User: The site on large ribosomal subunit protein eL33, from the TACK group, poses a mixed chemical problem. A binder has to cover exposed valines and a tyrosine while accommodating the glutamates and arginines beside them.

Target sequence: MSSVGHVAYVVSYRRGSNSQNERYVLLEIEGVRSDSEAARFVGRKVLWKSPNGKLSVRGVIVRVHGCRGRVVARFRKPLPGQAVGTQVTIL

Starting nanobody: QLQLVESGGGLVQAGGSMRLSCAASRNADILFWGWHRQAPGKQRELVAKIADENTYYADSVKGRFTISRDNTKNTVYLQMNSLKVEDTAVYYCAAKERGVPGEYWGQGTQVTVSS

Modelled complex:
Amino acid sequence: MSSVGHVAYVVSYRRGSNSQNERYVLLEIEGVRSDSEAARFVGRKVLWKSPNGKLSVRGVIVRVHGCRGRVVARFRKPLPGQAVGTQVTIL
Amino acid sequence: QLQLVESGGGLVQAGGSMRLSCAASRNADILFWGWHRQAPGKQRELVAKIADENTYYADSVKGRFTISRDNTKNTVYLQMNSLKVEDTAVYYCAAKERGVPGEYWGQGTQVTVSS
């Protein structure tokens, strides 16, 4: 759909015990329920803002994950731990 | 339509432990759960959040509190150890259901830590 900014939620990122490679993040796109719907978002830019507004990190959706409307996004910088359960804007 | 009911609060001495529970009123596809608290005269603050297996804790509780969930019981827990007087607050659970705008909030449960 052509709305200005879709919302997604950070549900997971691949941080190993001491890994700092949190650039890849699993997103749940609001309202998207299938892999075919999710595929339309591959290549879209994303923006995460910290709750206090002081930090912004941009990224891109790089692939679909599973069959239930989740995607993987790669961010320019690792997201902080507080990003779990927060919103991401799809540009 | 979804109600969240907290339980397990009460009075405890500093240094003690307490476990809070929050149960959803029906089976729901919950993306993430959170625990928040509000001390008298202060704004509500996030304490802990869980999405899938990822967790977040506020710095003030890190190492002392543990959030967990049991999806078969539609319940989230907060284990609170090494309690301090500063942890005294009303604790609220919150949940985000897939496909439903906004978050659901519980009524709150009082936790009082005496010295």
């Amino acid at each position: 759909m052509s709305s200005v900014g879709h919302v997604a939620y950070v549900v997971s990122y691949r941080r190993g015990s001491n890994s700092q490679n949190e650039r890849y993040v699993l997103l749940e796109i609001e309202g998207v329920r299938s892999d075919s719907e999710a595929a339309r978002f591959v290549g879209r830019k994303v923006l995460w803002k910290s709750p206090n507004g002081k930090l912004s990190v941009r990224g891109v959706i790089v692939r679909v994950h599973g069959c239930r409307g989740r995607v993987v996004a790669r961010f320019r910088k690792p997201l902080p731990g507080q990003a779990v359960g927060t919103q991401v804007t799809i540009l | 339509q979804l109600q969240l009911v907290e339980s397990g609060g009460g009075l405890v001495q500093a240094g003690g432990s307490m476990r809070l529970s929050c149960a959803a009123s029906r089976n729901a596809d919950i993306l993430f759960w959170g625990w928040h608290r509000q001390a008298p005269g202060k704004q509500r603050e996030l304490v802990a959040k869980i999405a899938d297996e990822n967790t977040y804790y506020a710095d003030s509780v890190k190492g002392r509190f543990t959030i967990s969930r049991d999806n078969t019981k539609n319940t989230v827990y907060l284990q609170m150890n090494s309690l301090k007087v500063e942890d005294t607050a009303v604790y609220y659970c919150a949940a985000k259901e897939r496909g439903v705008p906004g978050e659901y909030w519980g009524q709150g449960t009082q936790v009082t830590v005496s010295s």

How does this nanobody meet that surface?

Model: All structures and binding effects here are computed, and none of these binders has been made or assayed. Numbering is sequential along each chain and follows no antibody scheme.

In CDR1, Leu31 rests against target Glu28, and Phe32 against target Tyr9 and Gly85. CDR2 covers target Val11 and Val84, and its Asp52 forms a salt bridge with target Arg70. In CDR3, Lys96 and Arg98 pair with target Glu30 and Glu28, respectively.

User: With that as the current lead, what verdict would you give the binder replacement Lys96Arg?

Model: Unfavourable; predicted binding goes down. Lys96 lies against target Tyr9 while pairing with target Glu30. Arginine keeps the charge, so its broader tip may fit poorly in this setting, but the mutant has no reliable placement to confirm that.

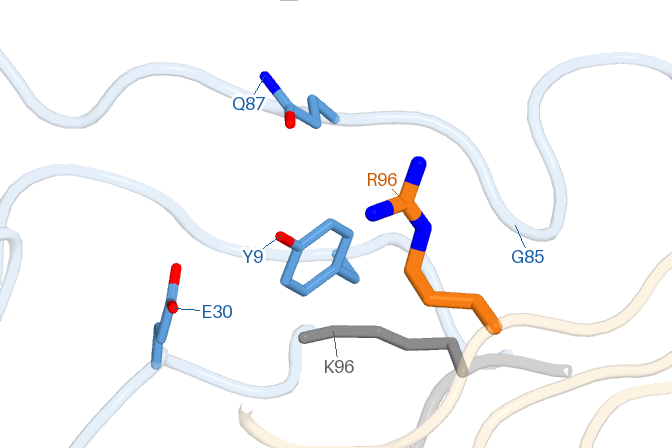
Lys96Arg is shown with the old side chain in gray, the new one in orange, and target Tyr9, Glu30, Gly85 and Gln87 in blue. Throughout, dashed lines are the polar contacts of just the one model drawn; a bond that most other predictions lack is treated as absent in the text.

User: Tighter or looser binding after Leu31Arg + Phe32Ile + Lys49Ser?

Model: Much looser, by prediction. The mutant alters both CDR1 packing residues and shortens Lys49, which hydrogen-bonds to the backbone of target Gly85. Its new contacts are uncertain, and no single replacement can take the blame.

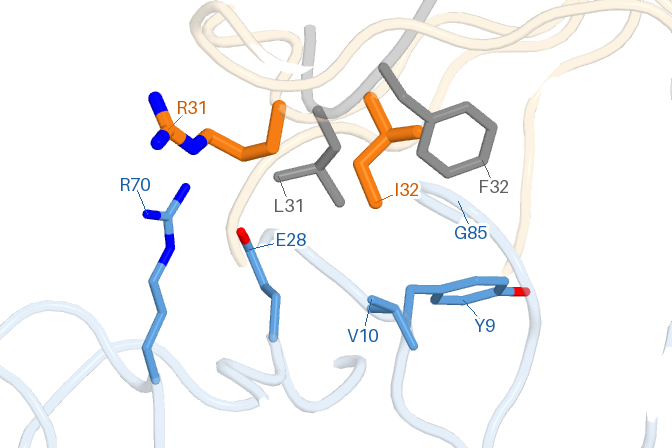
Leu31Arg and Phe32Ile appear with target Tyr9, Val10, Glu28, Arg70 and Gly85.

User: Report the expected outcome of Lys96Arg + Val100Tyr relative to the current lead.

Model: Likely impaired. Binder Val100 only grazes target Glu30, the salt-bridge partner of binder Lys96. No dependable arrangement emerges for the mutant, and adding tyrosine does not rescue the arginine replacement.

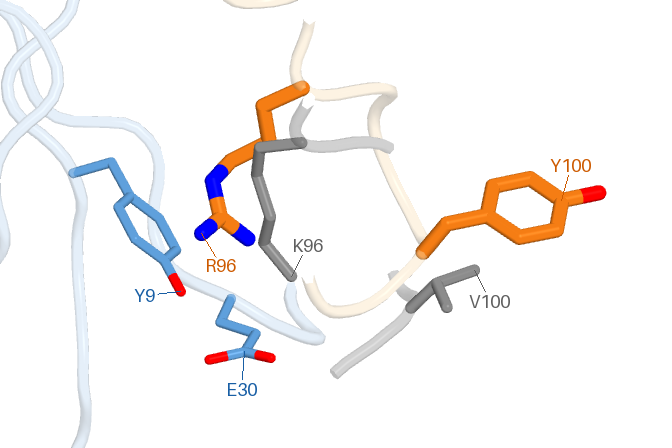
Lys96Arg + Val100Tyr is shown beside target Tyr9 and Glu30.

User: Is Leu31Val + Lys49Gly + Tyr56Thr favourable or unfavourable?

Model: Strongly unfavourable in the prediction. Leu31 touches target Glu28, Lys49 bonds to target Gly85, and Tyr56 lies over target Gly81 and Gln82. All three side chains shrink and may no longer reach, although the mutant's contacts are unresolved.

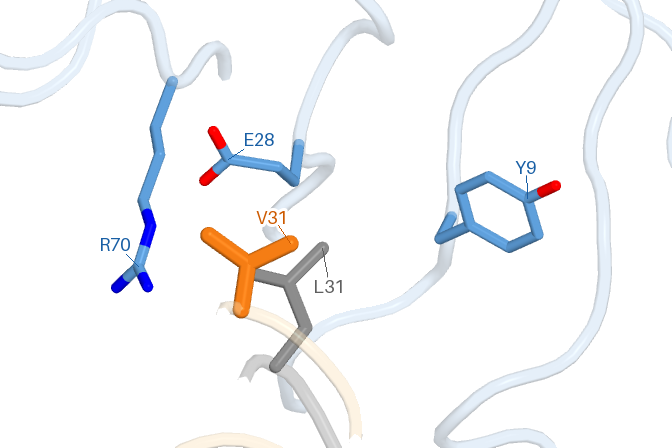
Leu31Val is drawn with target Tyr9, Glu28 and Arg70.

User: True or false: Asp52Tyr + Tyr56Ser + Arg98Asn makes this a weaker binder.

Model: True, it is predicted to be far weaker. The replacements remove the charges that pair with target Arg70 and Glu28, along with the ring over target Gly81 and Gln82. Any of these losses could matter, and there is no trustworthy structure to distinguish them.

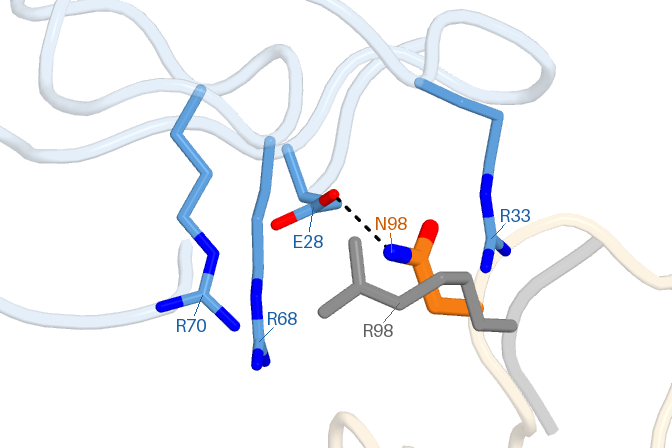
Arg98Asn appears with target Glu28, Arg33, Arg68 and Arg70.

User: Would Phe32Leu tighten or loosen the grip on the target?

Model: Loosen it greatly, as modelled. Phe32 sits against target Tyr9 and Gly85, while leucine's position is uncertain. Since both are hydrophobic, the ring's size or flatness probably matters, as a flat face can lie close to the backbone at a glycine.

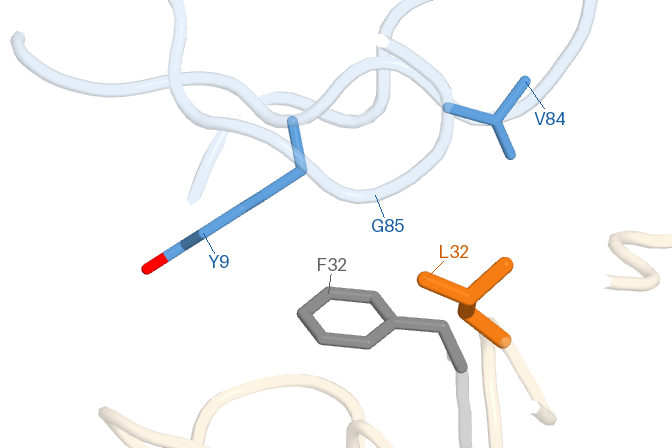
Phe32Leu is shown with target Tyr9, Val84 and Gly85.

User: What is your verdict on Tyr56Leu?

Model: Unfavourable; computed binding drops. Tyr56 covers target Gly81 and Gln82. The mutant cannot be placed with confidence, but a branched side chain may cover that patch less well than a ring.

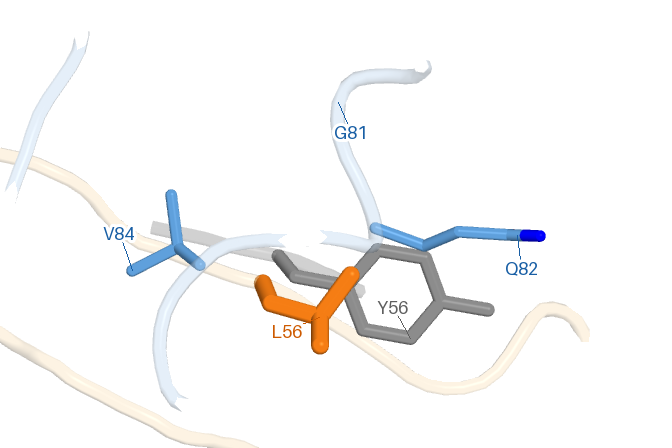
Tyr56Leu is drawn beside target Gly81, Gln82 and Val84.

User: Tighter or looser with Arg98Tyr?

Model: Far looser, the prediction says. Arg98 forms a salt bridge with target Glu28, though it also lies near the like charge of target Arg33. Tyrosine's contacts are unknown, but losing the attraction plausibly costs more than relieving the repulsion gains.

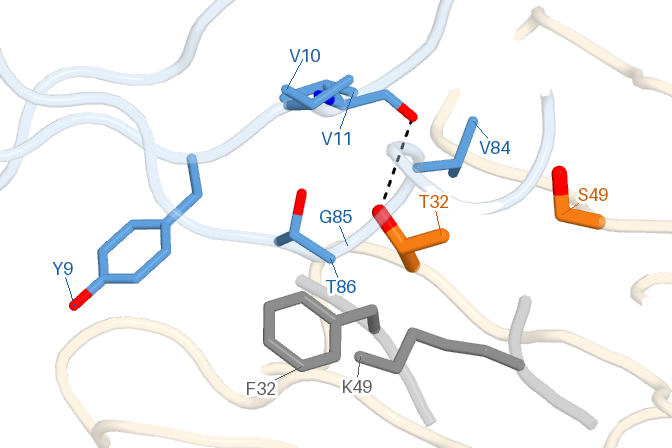
Phe32Thr and Lys49Ser are shown with target Tyr9, Val11, Val84 and Gly85.

User: That caption concerns a different mutant, which belongs before Arg98Tyr. What is the expected outcome of Phe32Thr + Lys49Ser + Thr55Trp?

Model: Likely much impaired relative to the current lead. It removes the ring against target Tyr9 and the lysine that reaches target Gly85, while binder Thr55 has no consistent partner to begin with. The new arrangement is unresolved, so the effects cannot be separated. Neither this mutant nor Arg98Tyr is carried forward.

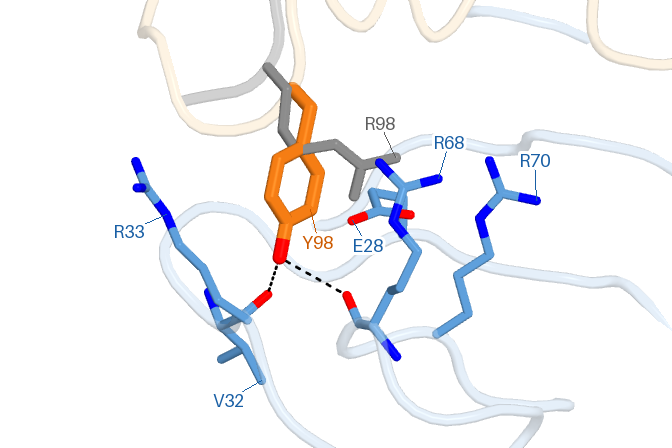
Arg98Tyr appears with target Glu28, Val32, Arg33, Arg68 and Arg70.

User: State whether Gly99Pro is favourable or unfavourable.

Model: Unfavourable, by prediction. Binder Gly99 only brushes target Glu30, so its contacts do not explain the result. Proline may restrict a backbone shape that CDR3 needs. The starting nanobody remains the current lead.

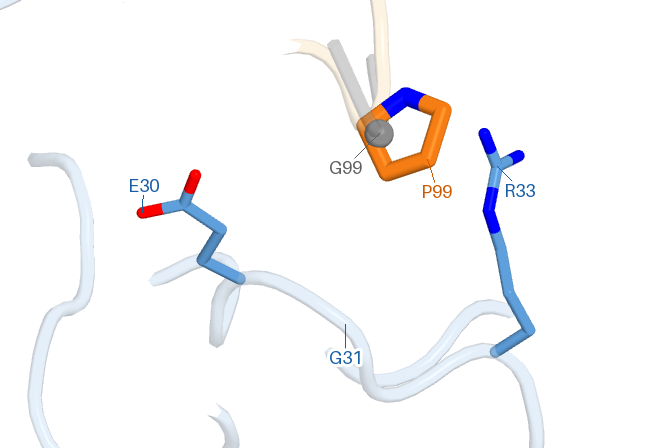
Gly99Pro is shown near target Glu30, Gly31 and Arg33.

User: True or false: Leu31Met + Ala51Val + Tyr56Phe weakens binding.

Model: False, predicted binding strengthens, and this mutant becomes the current lead. Met31 keeps the contact with target Glu28 and adds target Tyr9. Val51 touches target Val84 as well as Val11. Phe56 still covers target Gly81 and Gln82, suggesting that the hydroxyl is dispensable.

Elsewhere, binder Asn54 moves its hydrogen bond from the backbone of target Tyr13 to that of Val11, and the backbone of binder Gly99 bonds to target Glu30. Fuller hydrophobic coverage may explain the gain, but the credit belongs to the set.

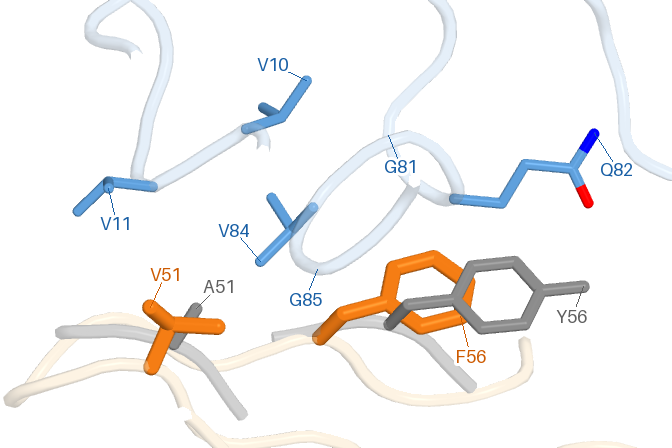
Ala51Val and Tyr56Phe are drawn with target Val11, Gly81, Gln82 and Val84.

User: Would Val51Phe + Lys96Arg + Glu97Arg tighten or loosen the grip?

Model: It is expected to loosen it sharply. Val51 fits against target Val11 and Val84, where phenylalanine might be too bulky. Lys96 pairs with target Glu30, and Glu97, whose charge is reversed, has no regular target partner. Without a credible structure, the cause stays open.

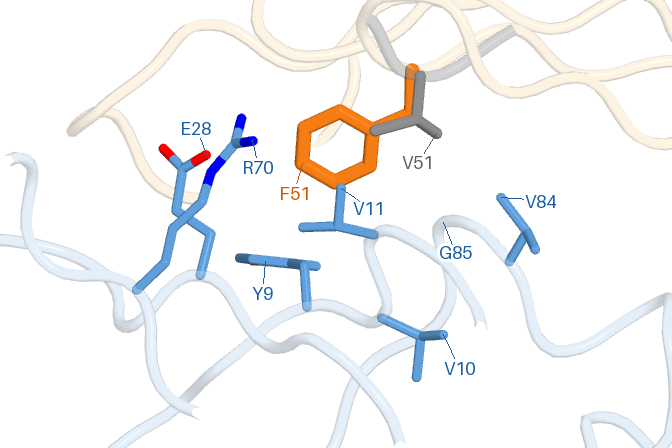
Val51Phe appears with target Tyr9, Val11, Glu28, Arg70 and Val84.

User: What verdict would you give Met31Trp + Pro101Ala?

Model: Favourable; modelled binding goes up, and both replacements join the current lead. Trp31 spans target Tyr9 and Glu28, as methionine does, and its broad ring also reaches target Val11. Ala101 meets target Glu30, whereas proline has no lasting contact.

The nanobody also shifts. Its Asp29 gains a salt bridge with target Arg68, its Lys49 bonds to the backbone of target Val84, and its Phe56 trades target Gly81 for Val84. Binder Phe32 leaves target Tyr9, and binder Asn54 loses its bond to target Val11. Either replacement, or both, could drive the gain.

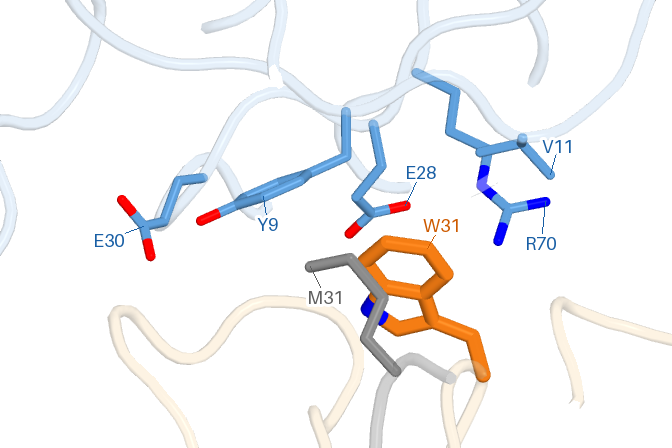
Met31Trp is shown with target Tyr9, Val11, Glu28, Glu30 and Arg70.

User: Tighter or looser after Lys96Arg on this current lead?

Model: Tighter, as computed, so it is kept. Here Lys96 touches target Tyr9 but lacks its earlier salt bridge. Arg96 preserves that packing and adds a hydrogen bond to the backbone of target Gly85, while the backbone of binder Gly99 gains one to target Glu28.

The same replacement lowers predicted binding in the starting nanobody. The shifted interface plausibly brings a backbone oxygen within arginine's reach, with no lysine salt bridge left to disturb.

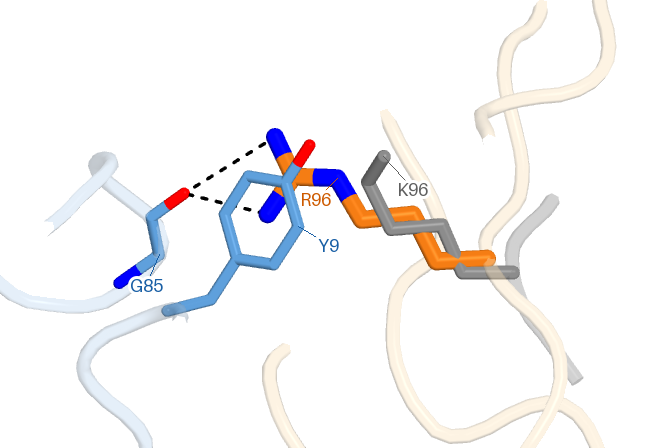
Lys96Arg is drawn beside target Tyr9 and Gly85.

User: Report the expected outcome of Trp31Asn + Gly99Thr + Gly102Arg.

Model: Likely severely impaired relative to the current lead. The ring across target Tyr9, Val11 and Glu28 disappears. Binder Gly99 and Gly102 bond through their backbones to target Glu28 and Glu30, and added side chains could distort that loop. Both explanations are tentative because the mutant's placement is unclear.

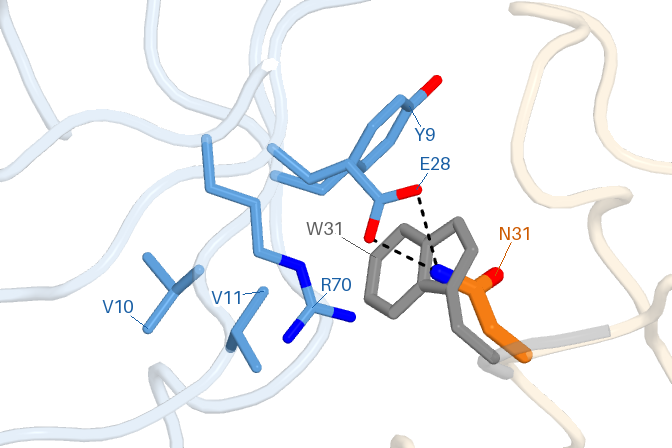
Trp31Asn appears with target Tyr9, Val10, Val11, Glu28 and Arg70.

User: Is Arg98Trp favourable or unfavourable?

Model: Very unfavourable, by prediction. Arg98 pairs with target Glu28, bonds to the backbone of target Arg68, and lies against target Arg68 and Arg70 despite their like charge. Tryptophan's contacts are undetermined, but like tyrosine it cannot supply the salt bridge, which suggests that bulk is no substitute for charge here.

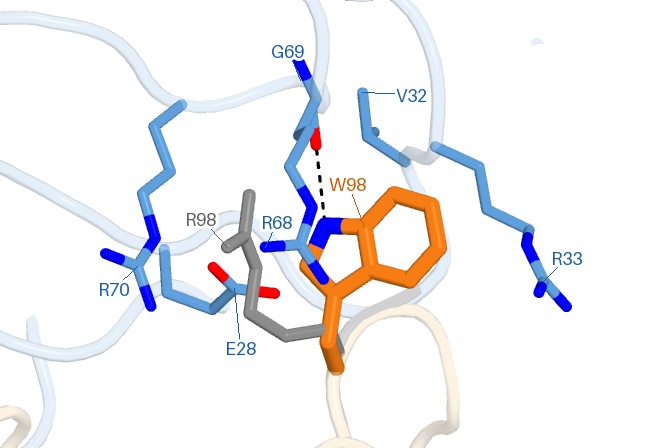
Arg98Trp is shown with target Glu28, Arg33, Arg68, Gly69 and Arg70.

User: True or false: Phe32Ser + Val51Met + Gly99Leu makes a weaker binder.

Model: True, expected binding is much weaker. Binder Phe32 now only skims target Gly85, but Val51 sits against target Val11 and Val84, and Gly99 bonds to target Glu28. Crowding or a changed loop shape could contribute, though no firm structure shows which.

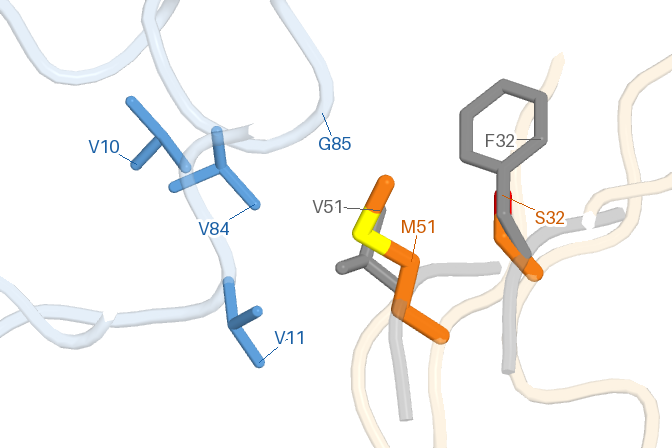
Val51Met and Phe32Ser are overlaid on the earlier design's pose, with target Val10, Val11, Val84 and Gly85.

User: Which design comes out best, and what does this target want from a binder?

Model: The best carries Leu31Trp + Ala51Val + Tyr56Phe + Lys96Arg + Pro101Ala. It is predicted to bind far better than the start, with moderate confidence in its interface.

Final nanobody: QLQLVESGGGLVQAGGSMRLSCAASRNADIWFWGWHRQAPGKQRELVAKIVDENTFYADSVKGRFTISRDNTKNTVYLQMNSLKVEDTAVYYCAARERGVAGEYWGQGTQVTVSS

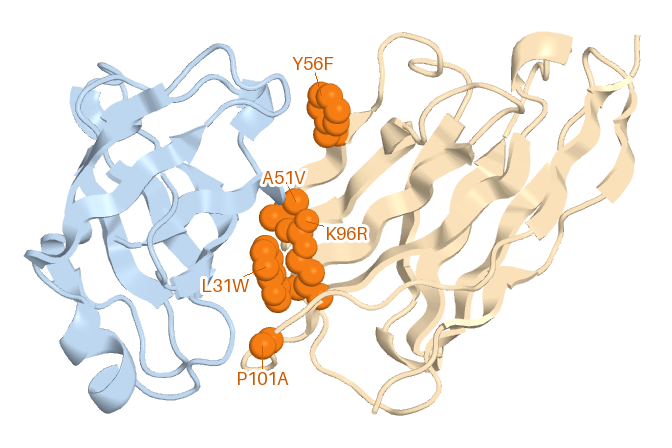
The final complex shows the target in pale blue, the binder in pale orange, and side chains that differ from the start as orange spheres.

The predictions favour hydrophobic cover over target Tyr9, Val11 and Val84, supplied by a broad ring at binder position 31 and a compact valine at 51, though both arrive alongside other replacements. They also favour aromatic rings over leucine at binder positions 32 and 56, at least in the starting arrangement.

Around that patch, the favoured binder matches charges: Asp29 with target Arg68, Asp52 with target Arg70, and Arg98 with target Glu28. The long hydrogen-bond donors Lys49 and Arg96 reach the target backbone at Val84 and Gly85, with that arginine favoured only after the interface shifts. Small binder residues at 99, 101 and 102 lie close to target Glu28 and Glu30.

The predictions argue against trading binder Arg98 for an aromatic residue or putting proline at 99. Less directly, the combined replacements discourage shortening binder Lys49, enlarging Val51 or adding side chains to those CDR3 glycines.